# A helical minibinder against a bacterial AbiEii/AbiGii toxin family protein

The starting design was a 72-residue minibinder that laid two helices against its target, a bacterial nucleotidyl transferase of the AbiEii/AbiGii toxin family.

Target sequence: MIPQRNLSLLSNRLAQKGGRRIPETILERDYCISWFLVELSHNPLKDILLFKGGTAIKKCYIPEYRFSEDLDFTLGEELPFEDIQKNLNIIFEQTQQASGIKLYFSHQDRYTHENSYTFFLGYEGPLPGSTGKEVKVDITIREQIVFPIENRPVLKEYYEYEDLPEDALILVYSLAEIAAGK

Starting binder: SAEARLRELDRLRRELQAFMRQAEALLERASSSGDAEKRRRRLERFLENAAEILRFLERIMEELAEEEEEEQ

The predicted pose of the binder on its target:
């Protein structure tokens, strides 16, 4: 896990490039999301969960894209939520072993709808405290996909994310498919 | 390298622009009734969203080109 100082250095570097200053809390979330995606790439779910949405644009295509609070996936083949949850718990354990980041289900309740699963990913990263630190995760169960799914690296967006591997591949919507689904 | 990054972004830009041209052609032929109306609205949303992504791509390509010039 990177030290808190790395988030401060990144926040300052981004502000110097003439952009808005990005709070360290937003950078912590972004960093923890990257580690979740890296460990997803090592789990059997990597072949089943298709990454999409605004976060996919940033993590797989354009690091300069806006920060997002959510993770969005499509389930590429049928799998009961219980099996998804089992694999998510394995991803959480592997993330802690590899990075020291603690990931967990931040709510007791999980929402199952006719066409989606929703849960909240809690994280404990380089900054102290855990209050309000969560990412909403939506998994769409059935979605028509028109353009080919791509297999792309989880980008190491910033050199301040020093411990992040650069060789993790995940299945992701094309930019055109992401634009179509927004 | 900055040159490699610019080539990757340019490739993504060209791909996205090709899909936008295809969607524009479909809109010119779209009927304004029933399921065709839902498809028309979906194509319009696509063009809006794609244009947003395209503006980000173009801005970043300009910034990288400027950084390359300053380093030389």
């Amino acid at each position: 896990m990177i030290p808190q100082r790395n988030l401060s250095l990144l926040s300052n570097r981004l502000a110097q490039k003439g952009g808005r200053r990005i709070p360290e809390t937003i950078l912590e979330r972004d960093y923890c999301i990257s580690w979740f995606l890296v460990e997803l790439s090592h789990n059997p779910l990597k072949d089943i969960l298709l990454f999409k949405g605004g976060t996919a644009i940033k993590k797989c295509y354009i690091p300069e894209y806006r920060f997002s609070e959510d993770l969005d996936f499509t389930l590429g083949e049928e799998l009961p939520f219980e099996d998804i949850q089992k694999n998510l718990n394995i991803i959480f354990e592997q993330t802690q072993q590899a990075s020291g980041i603690k990931l967990y289900f931040s709510h007791q309740d999980r929402y199952t709808h006719e066409n989606s699963y929703t849960f909240f990913l809690g994280y404990e990263g380089p900054l102290p405290g855990s209050t309000g630190k969560e990412v909403k995760v939506d998994i769409t169960i059935r979605e028509q996909i028109v353009f080919p799914i791509e297999n792309r690296p989880v980008l190491k967006e910033y050199y301040e994310y020093e411990d992040l591997p650069e060789d993790a591949l995940i299945l992701v919507y094309s930019l055109a498919e992401i634009a179509a689904g927004k | 390298s900055a040159e490699a990054r610019l080539r990757e972004l340019d490739r993504l830009r060209r791909e996205l622009q090709a899909f936008m041209r295809q969607a524009e052609a479909l809109l010119e032929r779209a009927s304004s009734s029933g399921d065709a109306e839902k498809r028309r609205r979906r194509l319009e949303r696509f063009l809006e969203n794609a244009a947003e992504i395209l503006r980000f791509l173009e801005r970043i390509m300009e910034e990288l080109a400027e950084e390359e010039e300053e380093e030389q």

Binder helix 1 ran past target Y61, F147, R152, L175 and A176. Helix 2 covered the target's helical A176, A179 and A180, then continued along its loop from I62 to R66.

All structures were computed, and so was every judgment of whether binding rose, fell or held; nothing was measured. Each variant was built on the template, meaning the best design up to that point, and compared with it.

## Helix 2 near target A179

The first variant was A50→V, at a binder alanine that only grazed target A179. It was predicted to weaken binding. Valine made no more of that contact, although binder L16 picked up target L175. A branched side chain may fit poorly this close to the target helix, and valine is also a poorer helix former than alanine.

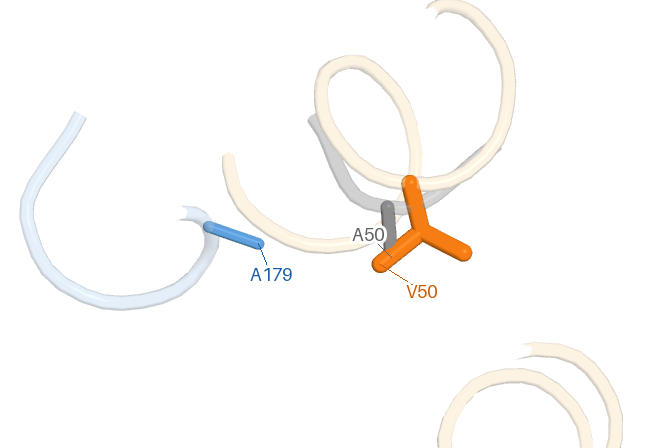
A50→V beside target A179, with the old side chain in gray, the new one in orange and target residues in blue. Dashes in these pictures mark polar contacts in a single prediction; the text counts only contacts that most of the models share.

R42→E reversed the charge of a helix 2 residue with no stable contact to the target. The result was a predicted loss. Glutamate found no partner either, and binder I53 gained packing on target A179, so the contacts do not explain the outcome.

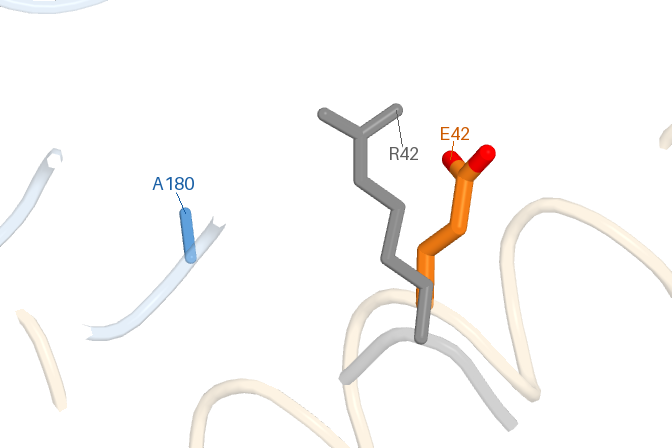
R42→E, shown with target A180.

A50→E put an acid in place of the alanine skimming target A179. Predicted binding weakened, and the complex could not be modelled with confidence. Taken with valine, this suggested a shortage of room, perhaps compounded here by burying a charge.

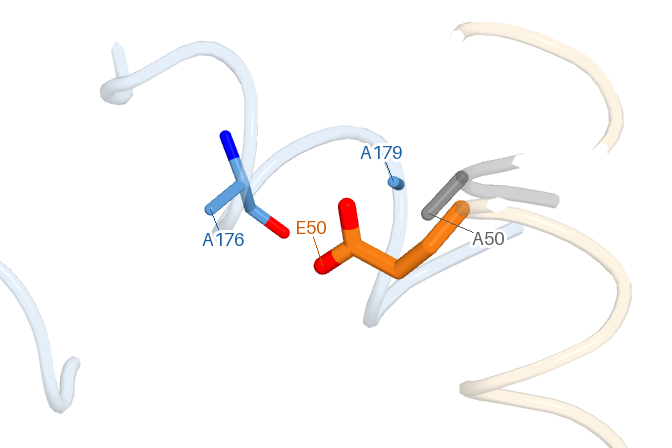
A50→E, shown with target A176 and A179.

## Helix 1 and the neighboring contacts of helix 2

Binder L12 rested on target Y61 and L175, and L12→Q made it polar. Predicted binding was essentially unchanged, so the starting design remained the template. Glutamine kept both contacts, and binder L16 settled onto target A176. Its methylene groups apparently supplied enough packing to stand in for leucine.

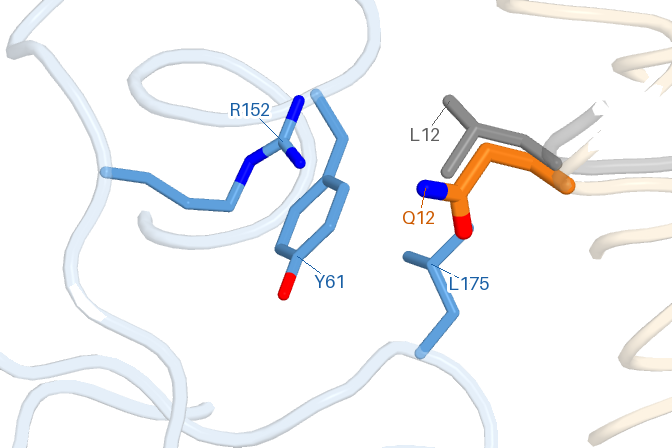
L12→Q among target Y61, R152 and L175.

E8→N/L16→I changed two helix 1 residues: E8 formed a salt bridge with target R152, and L16 lightly brushed A176. The pair was predicted to weaken binding. N8 had no lasting target contact, while I16 packed on L175. The missing salt bridge is a plausible cause, but neither substitution was tested alone.

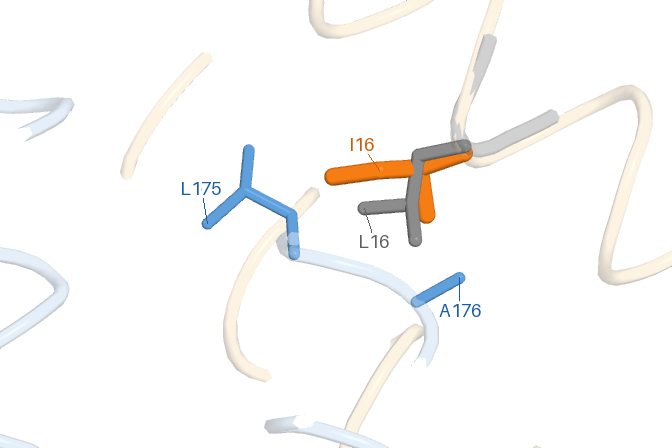
L16→I beside target L175 and A176.

On helix 2, N49→G removed a side chain that hydrogen-bonded to the backbone of target A179 and packed against A179 and K182. This gave a predicted loss. Glycine hardly reached A179, and new packing there by binder I53 did not compensate. Losing the hydrogen bond and packing probably mattered, as may glycine's tendency to loosen a helix.

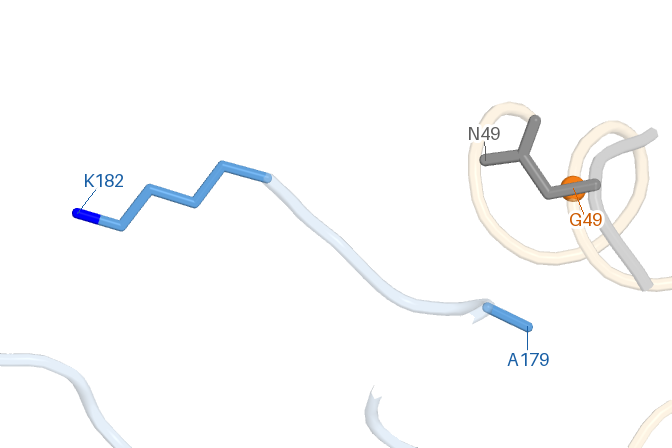
N49→G next to target A179 and K182.

Back on helix 1, F19→H exchanged the ring lying against target F147 and A176. It was predicted to strengthen binding and became the template. Histidine retained both partners, and binder L16 now packed on A176. A smaller, more polar ring may sit more comfortably here, though the contacts give no firm explanation. The L16 contact had also appeared with L12→Q, without a predicted gain.

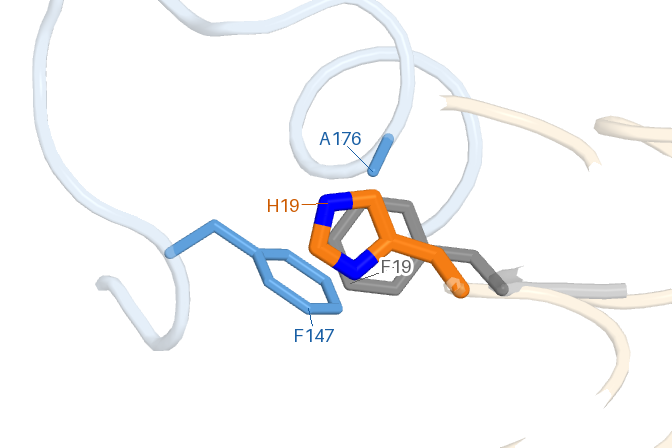
F19→H against target F147 and A176.

With H19 in place, L12→K introduced a positive charge where leucine touched target Y61 and L175. Predicted binding stayed about level, and the substitution was not kept. Lysine held on to Y61 and formed a salt bridge with target E150, but it gave up L175 and approached the similarly charged R152. Binder R11, meanwhile, no longer sat close to R152. These favorable and unfavorable changes may have cancelled.

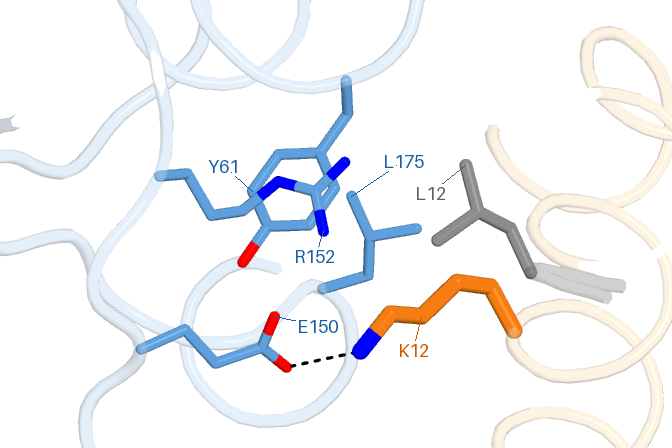
L12→K among target Y61, E150, R152 and L175.

## The target's alanine patch

E15→A/F46→Y combined a change on each helix. Binder E15 lay near the like charge of target E150, and F46 covered A176, A179 and A180. A predicted loss followed. A15 made no persistent contact, Y46 kept A179 and A180 but lost A176, and binder R45 came off target K182, which it had packed against in the template. The tyrosine hydroxyl may suit this nonpolar patch poorly, but its effect cannot be separated from that of removing E15, a residue that neighbored both an acid and helix 1's own arginines.

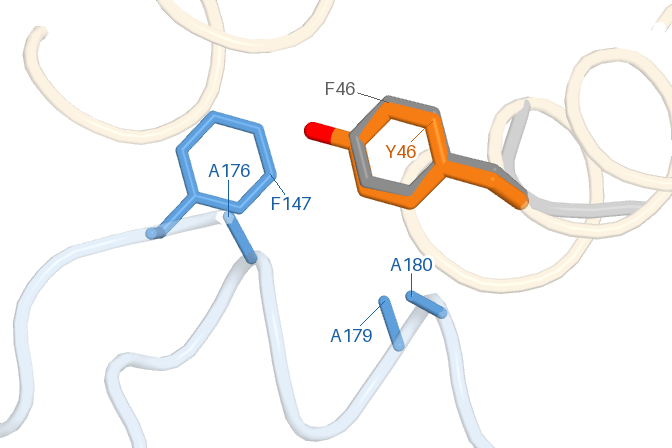
F46→Y with target F147, A176, A179 and A180.

F46→K, made alone, replaced the ring over the same alanines with a flexible, charged chain. It was predicted to weaken binding. Lysine reached target E177 for a salt bridge, but of the alanines it retained only A180, and binder R45 and N49 both lost their packing on K182. Alanines offer a shallow nonpolar surface, which a broad ring probably covers well enough that an ion pair cannot make up for its removal.

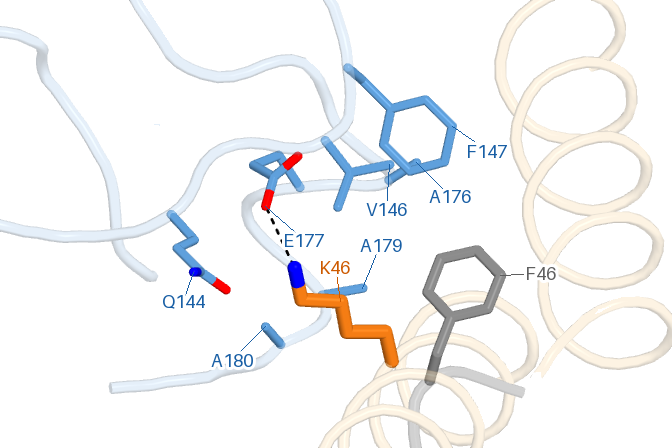
F46→K with target Q144, V146, F147, A176, E177, A179 and A180.

## Around target Y61 and along helix 2

L12→Q was tried again, now on the H19 template, where leucine still lay on target Y61 and L175. This time it brought a predicted gain and was carried forward. Glutamine touched the same residues, so the contacts do not account for the difference. An amide may suit a spot bordered by charged target residues while still packing on L175, which lysine did not. Since the same substitution had been neutral alongside F19, its benefit may depend on H19 or partly reflect variation between predictions.

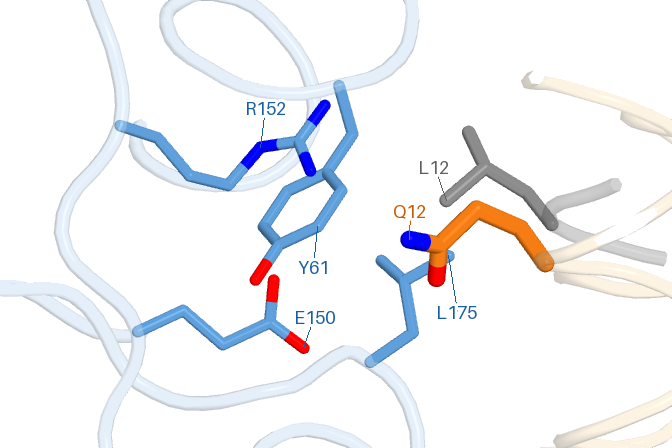
L12→Q with target Y61, E150, R152 and L175.

E69→A removed an acid near the end of helix 2 that had no regular target partner. Predicted binding was little affected, and the template stood. Alanine likewise made no steady contact, as expected for a position away from the interface.

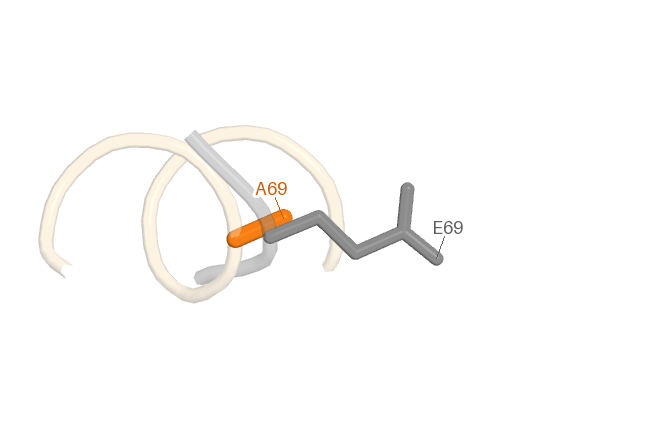
E69→A, with no target residue near enough to draw.

A50→F placed an aromatic ring where alanine just met target A179. The predicted loss was large, and no reliable bound arrangement emerged. Valine, glutamate and phenylalanine differ in chemistry but are all bigger than alanine, and the biggest fared worst. The simplest inference is that position 50 must stay small for helix 2 to lie close to the target.

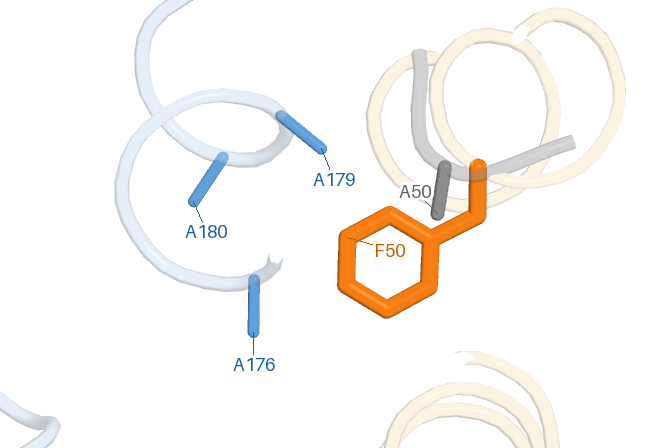
A50→F with target A176, A179 and A180.

## The target loop from I62 to R66

L9→F/I60→S altered both helices where they met this loop. Binder L9 made only glancing contact with target Y61, and I60 packed against E64. Together the substitutions were predicted to strengthen binding, and both entered the template. F9 packed on target I62, and S60 hydrogen-bonded to E64. Binder E67 also regained a salt bridge with target K17 seen in the starting design, although binder E63 came close to the like charge of target E64. A larger hydrophobe for an isoleucine and a hydroxyl for a carboxylate are both sensible matches, but either or both could have produced the gain.

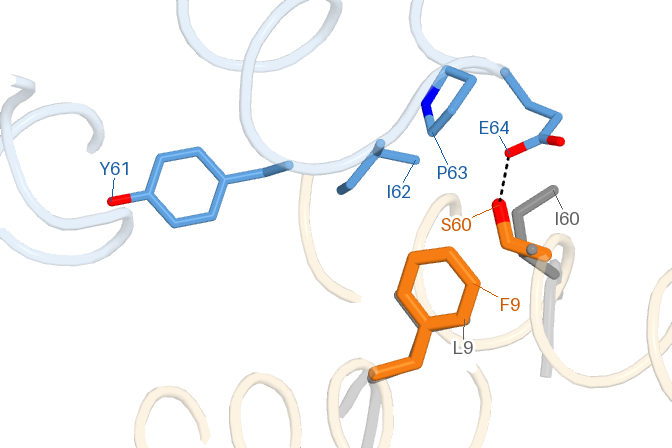
L9→F/I60→S around target Y61, I62, P63 and E64.

A65→R added a long basic side chain at a helix 2 position with no steady hold on the target. There was no appreciable change in predicted binding, and it was not adopted. Arginine found no partner, presumably because it was too far from the target surface.

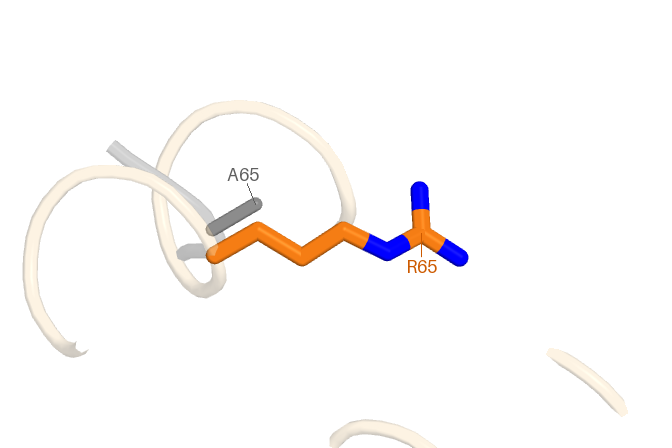
A65→R, with no target residue within drawing range.

In R11→Y/F56→M, binder R11 had been close to the like charge of target R152, while F56 lay across I62, E64 and Y65. Predicted binding came out much the same, leaving the template as it was. Y11 had no stable contact, and M56 kept E64 and Y65 but lost I62. Binder E15 was no longer near target E150, and binder E52 lost a hydrogen bond to target Y65. Reduced repulsion may have offset the lost contacts, or each change may simply have mattered little.

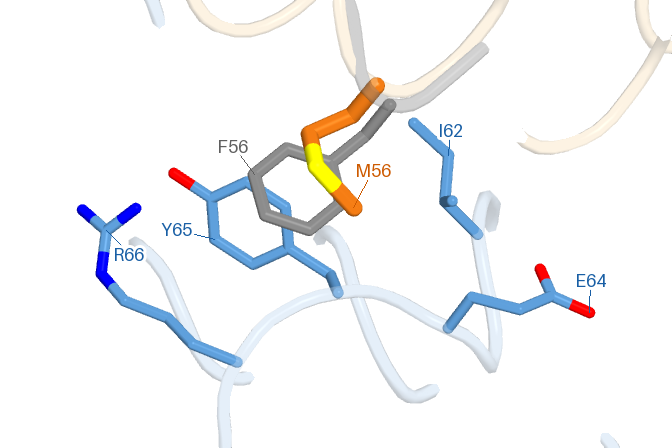
F56→M against target I62, E64, Y65 and R66.

## What this target wants from a binder

The best design overall carried L9→F/L12→Q/F19→H/I60→S. It showed a large predicted gain over the start, with a confidently modelled interface.

Final binder: SAEARLREFDRQRRELQAHMRQAEALLERASSSGDAEKRRRRLERFLENAAEILRFLERSMEELAEEEEEEQ

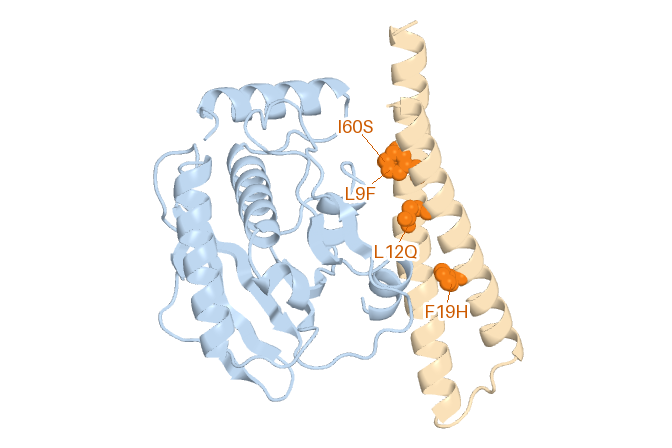
The final complex, with the target in pale blue, the binder in pale orange and side chains that differ from the start as orange spheres.

The predictions favored a close fit of helix 2 against target A176, A179 and A180. That meant phenylalanine at binder position 46 to cover the alanines, asparagine at 49 to hydrogen-bond to the target backbone, and a small alanine at 50. Binder I53, F56 and L57 extended the nonpolar contact toward target I57, I62 and Y65, though of these only F56 was varied, and only in a pair.

On helix 1, they favored moderately polar side chains that still packed: histidine at 19 against target F147 and A176 and, with that histidine present, glutamine at 12 against Y61 and L175. At the loop, they favored phenylalanine at 9 on target I62 together with serine at 60 bonding to E64, supported only as a pair. The modelled salt bridges from binder E8, E52 and E67 to target R152, K182 and K17 are reasonable to preserve, although none was tested in isolation.

The predictions argued against enlarging position 50, stripping the side chain from 49, trading the ring at 46 for lysine, and reversing the charge at 42. New salt bridges that came at the expense of packing brought no predicted gain, and neither did the substitutions at 65 and 69, away from the target.